# Mutating a minibinder against uracil-DNA glycosylase

The starting design is a 94-residue minibinder that lays two helices against uracil-DNA glycosylase from Actinomycetes. All structures and outcomes here are computed predictions, unconfirmed by experiment.

Target: MFDQMHPRWQELLADQKKLLDEISSVLAGQELVVPDKPNIMRAFRFPPEHYRVLIVGQDPYPSAVHATGLAFCVPEGTTPLPPTLRNIIKELRDDLGQNFVATGDISNWANQGVMLLNRSLTTRVGQTAAHFDIGWDVFTSRAIQVLQEVHKGKLVAILWGQRARELALDLNLSRVLESPHPSPLSSYRGFFGSKPFSSCNKLLRESQLQPIDWSC

Starting design: MSEALLDSILDALHSYFEKHGSSEQMQIALGKRIDEIGKNAEDEDVEEAVIKAIKDIFKQFGKDQANLPALIAEIRALFARDRRRRRRRRHHHH

Co-folded model of the target and the binder:
């Protein structure tokens, strides 16, 4: 797992190698772990300097056909979309005033500089939250701190729901866009209309950073 | 009910439904019921009203209830934690 990260991540997270080895040992004893092993560290394939925006998820979809290694992202051609992702795309369209082709493969946001990071990078098929207690929270907290340090306070974090909001407080994230979670349970309580995509680009422009082309 | 407590309850339900499945309509129905309870119920009745809403929606949609006791225990723990936070804030005034 450690060696799957971009070399710059390996340099900056060298103190986390032992923790990742311990997590890897736990996973080796388990069946039906998702995402597939090559994709577990997919959010770390570009260097931390590439990622000027952070979107935080909880853990992978508990489905081998959905889990991609990027938060909220599903493979091209997935239908029907998970309801949470459908709501994200609806807000994207409403916020930016554009008709996008409905696709669940948002990996191009990562190419644009958005880190789609789950707090737990693995789970088991049919078992949401199965790996919340194996050390992923410590690892991903350190990764987010490194990400914030590299960007010198210019990182924009999009945080959905109470667990993400608590993360911002614990890590003292300075540039945050918060709303209720896009889940159907909570989206009507203010996720819809929160305009996270245009607000993110406004913050980026205020810091003379390239805005994200969310349409791709 | 405080905004933080409400969001914590909805986060717990989201995690549950990701693990055990649900229809989108079930999630919308439950989220709206809990939001309505948070706006209209008095504090001492809110916890029981939320738990009743969860049970009612599970029954209405025919949702498997094998893991419902564990979910209810988690919801009750969220309310207990919130009551402890509110007592600590009021402790300032002896």
């Amino acid at each position: 797992m450690f060696d799957q990260m971009h070399p710059r991540w390996q340099e900056l997270l060298a103190d986390q190698k032992k923790l990742l080895d311990e997590i890897s040992s736990v996973l080796a004893g388990q069946e039906l772990v998702v995402p597939d092993k090559p994709n577990i560290m997919r959010a770390f394939r570009f260097p931390p300097e590439h990622y000027r925006v952070l979107i935080v998820g909880q853990d992978p979809y508990p489905s081998a056909v959905h889990a991609t290694g990027l938060a909220f992202c599903v493979p091209e051609g997935t239908t029907p979309l998970p309801p949470t992702l459908r709501n994200i795309i609806k807000e994207l369209r409403d916020d930016l005033g554009q008709n996008f082709v409905a696709t669940g493969d948002i990996s191009n946001w990562a190419n644009q500089g958005v880190m789609l990071l789950n707090r737990s990078l693995t789970t088991r098929v049919g078992q949401t939250a199965a790996h919340f207690d194996i050390g992923w929270d410590v690892f991903t907290s350190r990764a987010i701190q490194v990400l914030q340090e590299v960007h010198k306070g210019k990182l924009v974090a999009i945080l959905w729901g109470q667990r993400a909001r608590e993360l911002a407080l614990d890590l003292n994230l300075s540039r945050v866009l918060e709303s209720p979670h896009p889940s159907p349970l909570s989206s009507y309580r203010g996720f819809f209309g929160s305009k996270p995509f245009s607000s993110c680009n406004k913050l980026l422009r205020e810091s003379q950073l390239q805005p994200i082309d969310w349409s791709c | 009910m405080s905004e933080a407590l409400l969001d914590s309850i909805l986060d717990a339900l989201h995690s549950y439904f990701e693990k055990h499945g649900s229809s989108e309509q079930m999630q919308i129905a439950l989220g709206k019921r809990i939001d309505e309870i948070g706006k209209n119920a008095e504090d001492e009745d809110v916890e029981e009203a939320v738990i009743k809403a969860i049970k009612d929606i599970f029954k209405q949609f025919g949702k498997d209830q094998a893991n419902l006791p564990a979910l209810i225990a988690e919801i009750r723990a969220l309310f207990a934690r919130d009551r402890r936070r509110r007592r600590r804030r009021r402790h300032h005034h002896h």

Helix 1 runs from target Arg189 past Arg163 to Thr128, while helix 2 reaches target Arg86, Pro184 and Tyr188. Both touch target Leu185. Each variant is compared with the parent sequence, the best binder so far.

## K32F

Binder Lys32, on helix 2, has no steady target contact. Would you expect K32F to help engagement?

No, it should hinder engagement greatly. The binder can no longer be placed reliably, which the contacts do not explain.

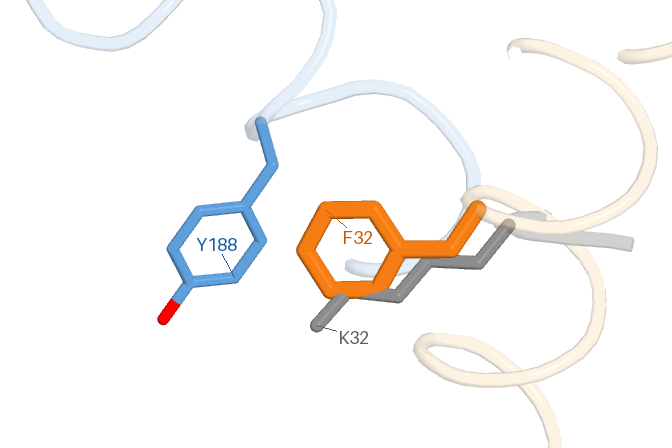
K32F near target Tyr188, with the old side chain gray, the new one orange and target residues blue. The close-ups each come from a single predicted structure, whose polar contacts are dashed; the text counts only contacts that most of the models share.

## D35Q

Binder Asp35, on helix 2, forms a salt bridge with target Arg189. Is the D35Q variant stronger or weaker?

Neither; predicted binding is about equal, and the parent sequence stays. Glutamine still rests against Arg189, suggesting this charge is dispensable.

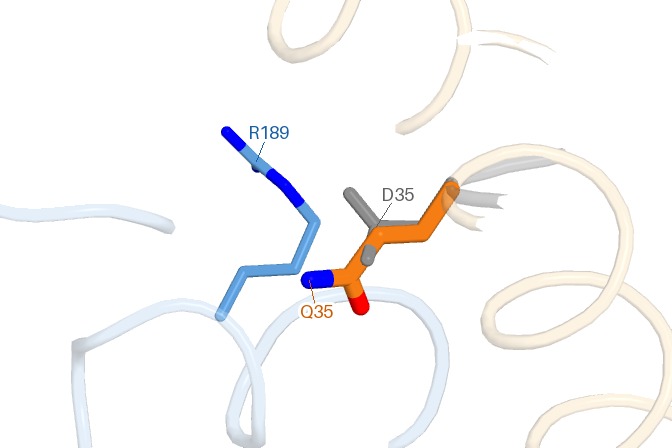
D35Q beside target Arg189.

## G31S

Binder Gly31, on helix 2, grazes target Leu185. Does G31S damage the interface?

Yes, predicted binding suffers. No reliable placement emerges, perhaps because there is little room for a side chain.

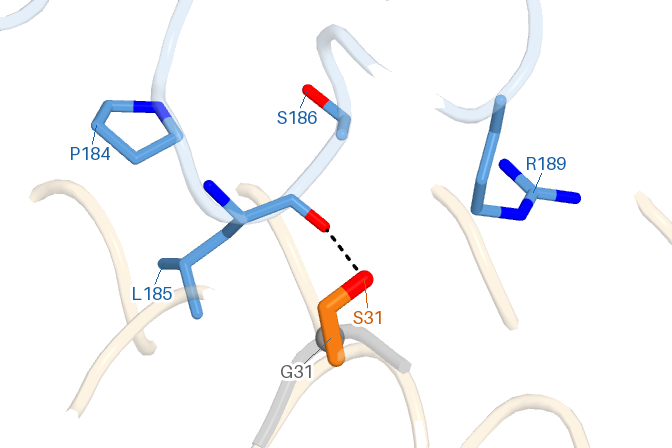
G31S near target Pro184, Leu185, Ser186 and Arg189.

## S15D

Binder Ser15, on helix 1, hydrogen-bonds to target Arg163. Which way does affinity move with S15D?

Upward, as modelled, so S15D joins the parent sequence. Aspartate forms a salt bridge with target Arg163, hydrogen-bonds to Gln58 and touches Thr128. The charge pairing probably outweighs hydrogen bonds lost by binder His14 and Glu18.

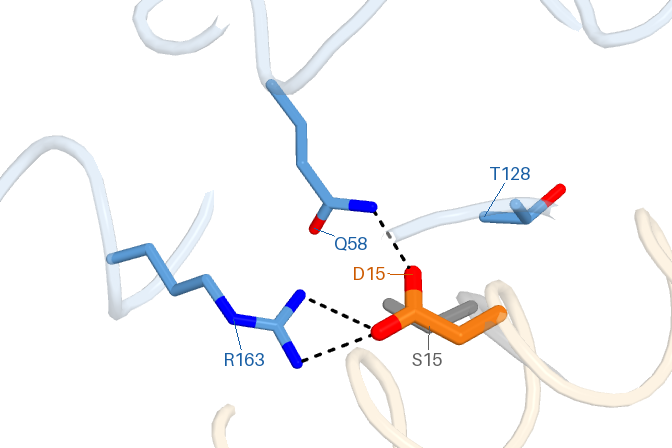
S15D with target Gln58, Thr128 and Arg163.

## E18Y

Binder Glu18, on helix 1, rests on target Thr128. Should E18Y help engagement?

No, it is predicted to hinder it. Tyrosine keeps that contact and adds target Tyr61 and Pro62, so the contacts alone do not explain the decline.

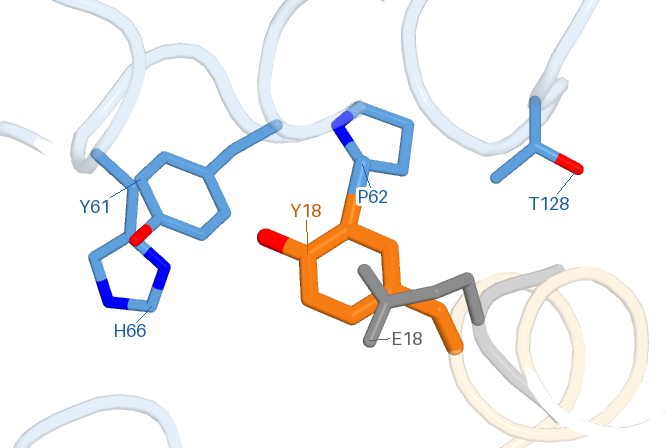
E18Y with target Tyr61, Pro62 and Thr128.

## D15Q

Binder Asp15 engages target Gln58, Thr128 and Arg163. Does D15Q make a stronger binder or a weaker one?

A weaker one, by prediction. Neutral glutamine only brushes target Thr128, Phe132 and Arg163, and the lost salt bridge is a likely cause.

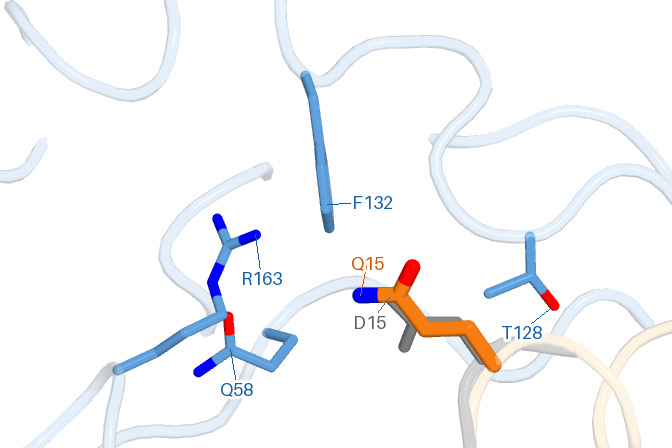
D15Q with target Gln58, Thr128, Phe132 and Arg163.

## D11E and D15G

On helix 1, binder Asp11 hydrogen-bonds to the backbone of target Gln162 and Arg163, while binder Asp15 pairs with that arginine. Do D11E and D15G together harm the interface?

Yes, binding is expected to suffer. Glutamate touches Arg163 without the backbone bonds, and glycine gives up the salt bridge. Either loss could be responsible.

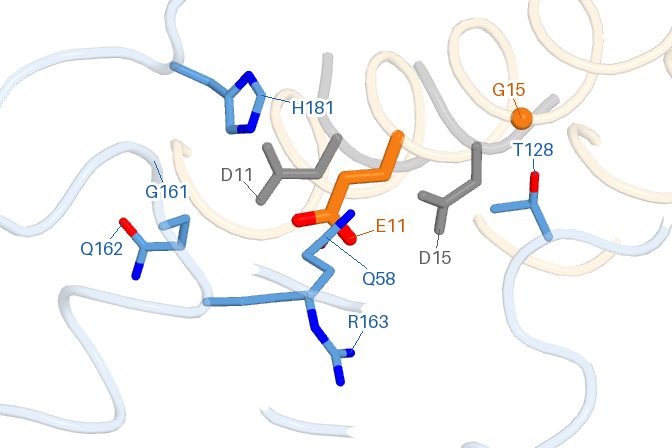
D11E and D15G with target Thr128, Gln162 and Arg163.

## I28F and G31M

On helix 2, binder Ile28 lies against target Pro184 and Tyr188, and binder Gly31 skims target Leu185. Where does affinity go with I28F and G31M?

Sharply downward, in the prediction. Methionine reaches Leu185, but phenylalanine loses Tyr188 and hardly meets Pro184. The combined bulk may keep the helix from seating.

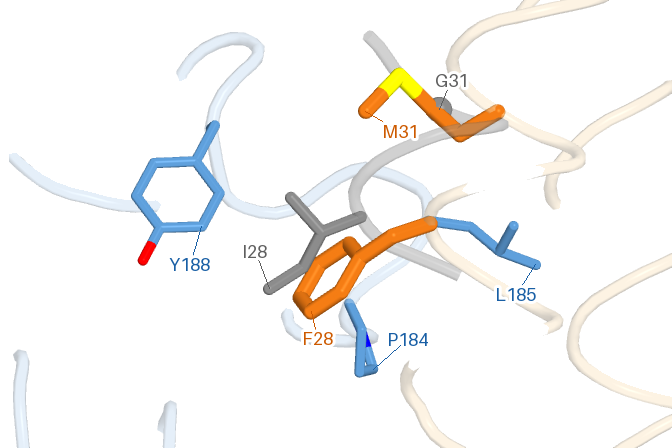
I28F and G31M with target Pro184, Leu185 and Tyr188.

## E24L

Binder Glu24, on helix 2, forms a salt bridge with target Arg86 and touches Pro184. Would you expect E24L to help?

No, it should greatly weaken predicted binding. Leucine keeps the proline contact but loses the salt bridge, which may matter in this parent sequence.

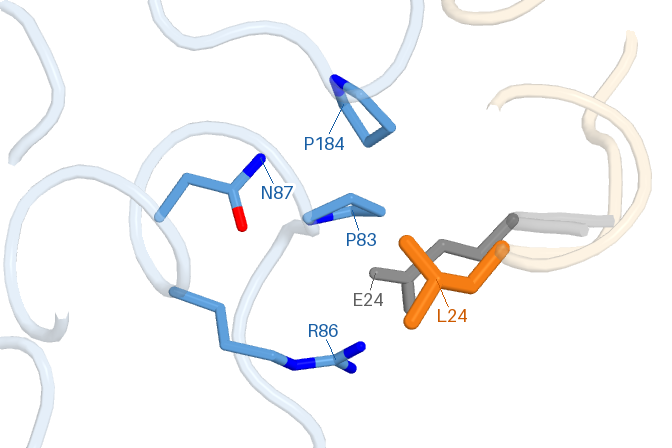
E24L with target Arg86 and Pro184.

## D11E

Binder Asp11 bonds to the backbone of target Gln162 and Arg163. Is the variant with D11E alone stronger or weaker?

Stronger, as computed, and it becomes the parent sequence. Glutamate keeps those bonds, lies along target Gly161 and Gln162, and adds a salt bridge to Arg163, probably through its longer reach. This implicates D15G in the earlier pair's decline.

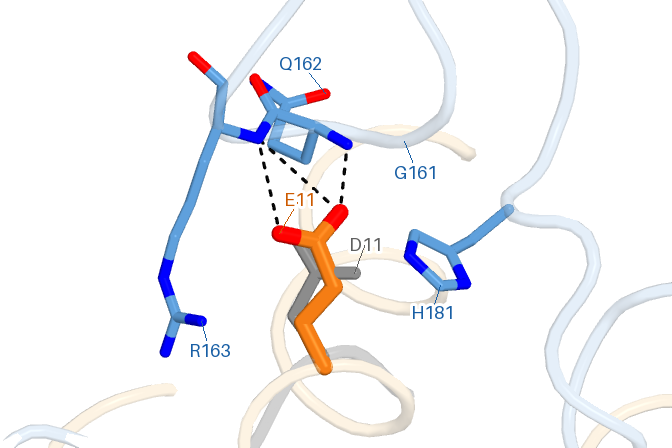
D11E with target Gly161, Gln162 and Arg163.

## L6F and L30E

Binder Leu6 (helix 1) touches target Arg189, and binder Leu30 (helix 2) touches target Leu185. Do L6F and L30E damage the interface?

Yes, predicted binding suffers badly. Phenylalanine keeps its contact, while glutamate nearly loses Leu185. A charge beside that nonpolar residue is the likelier cause, though neither mutation is tested alone.

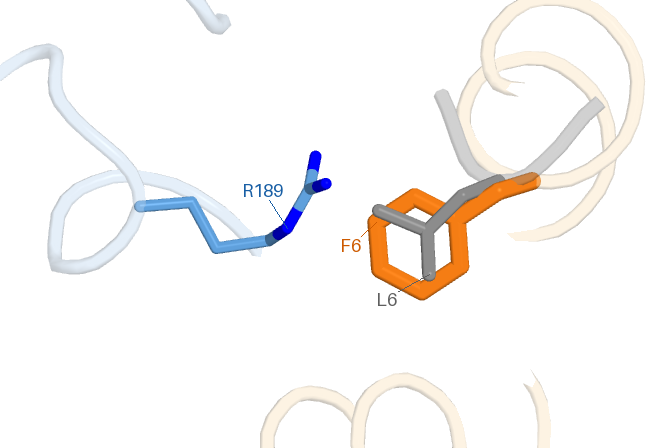
L6F beside target Arg189.

## F17Y

Binder Phe17, on helix 1, sits against target Leu185. Which direction does affinity take with F17Y?

Downward, as modelled. Tyrosine keeps the contact, but its hydroxyl may be costly in nonpolar surroundings.

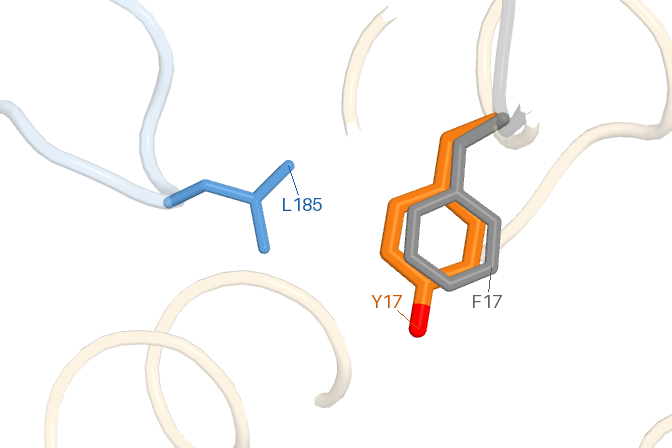
F17Y beside target Leu185.

## S8T and E18M

On helix 1, binder Ser8 grazes target Gln162, and binder Glu18 touches target Thr128. Should S8T and E18M help engagement?

Yes, they are predicted to help, and both are carried forward. Threonine remains peripheral, while methionine spans target Pro62 and Thr128. A flexible nonpolar chain may suit that patch, but the two effects cannot be separated.

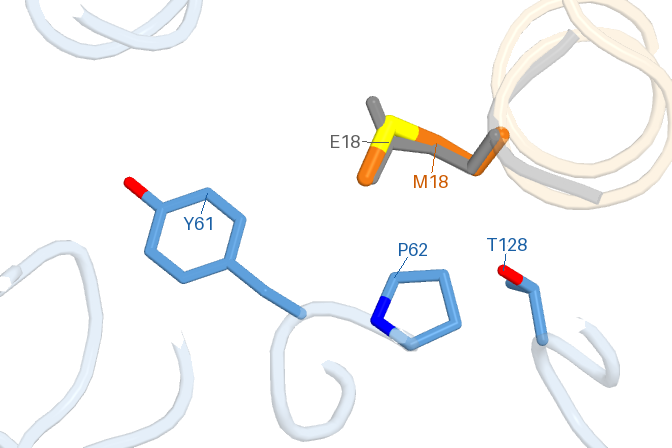
E18M with target Tyr61, Pro62 and Thr128.

## E24V

Binder Glu24 pairs with target Arg86 and touches Pro83 and Pro184. Does E24V give a stronger binder or a weaker one?

Neither; computed binding is similar, and glutamate stays. Valine touches both prolines without the salt bridge, so that bridge appears dispensable in this parent sequence.

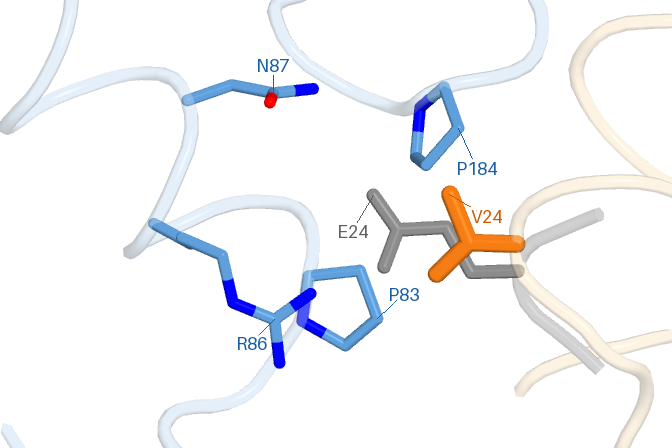
E24V with target Pro83, Arg86 and Pro184.

## D15N and Q27Y

Binder Asp15 pairs with target Arg163, and binder Gln27, on helix 2, lies over target Pro184 and Leu185. Do D15N and Q27Y hurt the interface?

Yes, predicted binding falls steeply, leaving no dependable arrangement. Lost charge, crowding by tyrosine or both could be responsible.

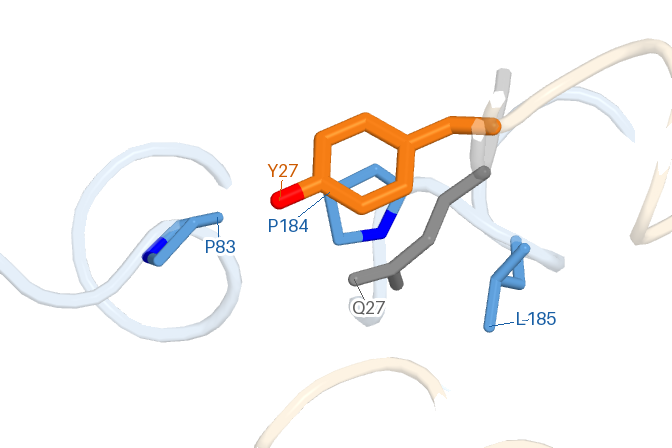
Q27Y near target Pro83, Pro184 and Leu185.

## E11D

Binder Glu11 lies along target Gly161, Gln162 and Arg163. Which way does affinity move with the reversion E11D?

Far downward, by prediction. Aspartate retains the backbone hydrogen bonds but loses the packing against Gly161 and Gln162, again suggesting that length matters.

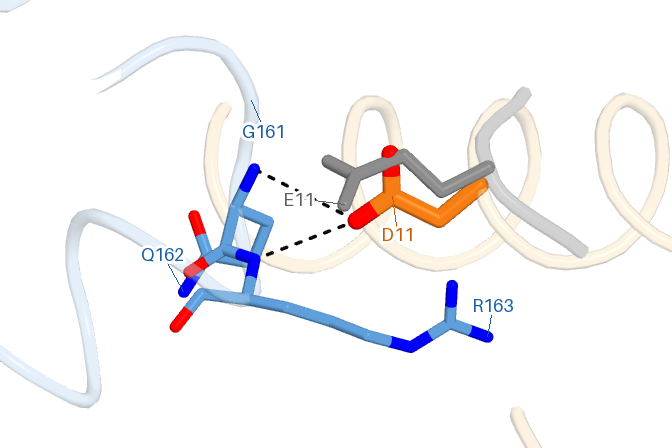
E11D with target Gly161, Gln162 and Arg163.

## E11M and M18A

Binder Glu11 bonds to the target backbone, and binder Met18 covers target Pro62 and Thr128. Would you expect E11M and M18A to help?

No, modelled engagement is much poorer. The new methionine touches target Arg163 but cannot make the backbone bonds, and alanine falls short of Pro62. Both losses may contribute.

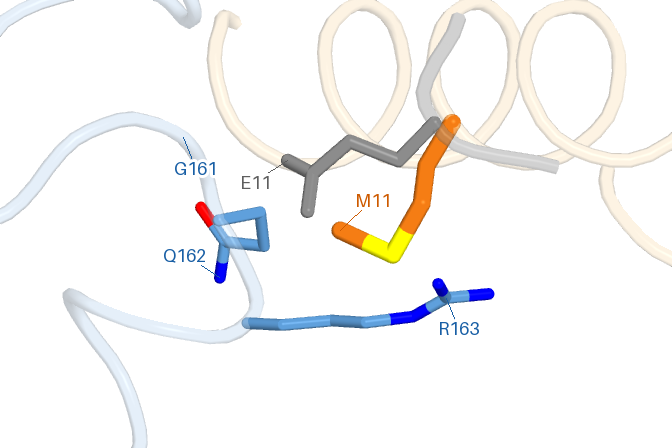
E11M with target Gly161, Gln162 and Arg163.

## E24W

Binder Glu24 meets target Pro83, Arg86 and Pro184. Is the E24W variant stronger or weaker?

Much weaker, as predicted. Tryptophan touches the same residues without a salt bridge. Since valine is tolerated, size or shape seems a better explanation than charge.

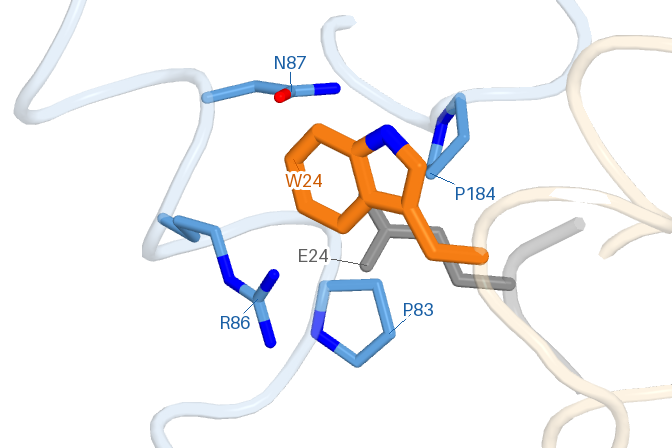
E24W with target Pro83, Arg86 and Pro184.

## The resulting design

The best design carries S8T, D11E, S15D and E18M, and is predicted to bind far better than the start, with a confidently modelled interface.

Final design: MSEALLDTILEALHDYFMKHGSSEQMQIALGKRIDEIGKNAEDEDVEEAVIKAIKDIFKQFGKDQANLPALIAEIRALFARDRRRRRRRRHHHH

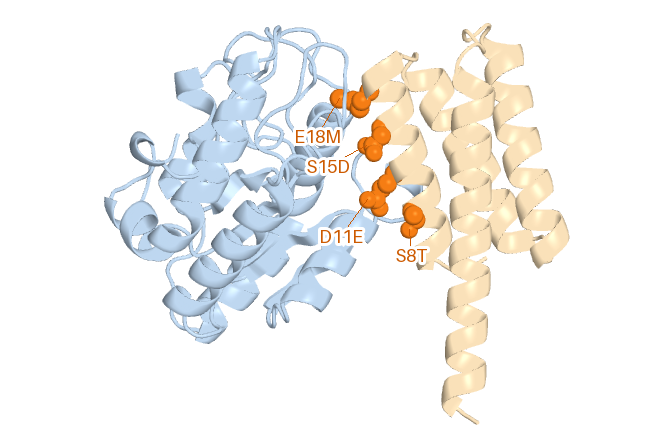
The final complex, with the target pale blue, the binder pale orange and mutated side chains as orange spheres.

What does this target want from a binder?

The predictions favor acidic side chains around target Arg163: glutamate at binder position 11, long enough to pack while bonding to the backbone, and aspartate at 15 for a salt bridge. Binder Glu3, Asp7 and Asp35 pair with target Arg189, though glutamine also serves at 35.

They also favor nonpolar cover for target Leu185, supplied by binder Leu10, Leu13, Phe17 and Leu30. Methionine at binder position 18, tested only alongside threonine at 8, extends the interface to target Pro62.

On helix 2, they favor glutamate or valine at 24 over leucine or tryptophan, glycine at 31, and lysine over phenylalanine at 32. They argue against tyrosine at 17 or 18 and, from paired mutations only, against aromatic rings at 27 or 28 and a negative charge at 30.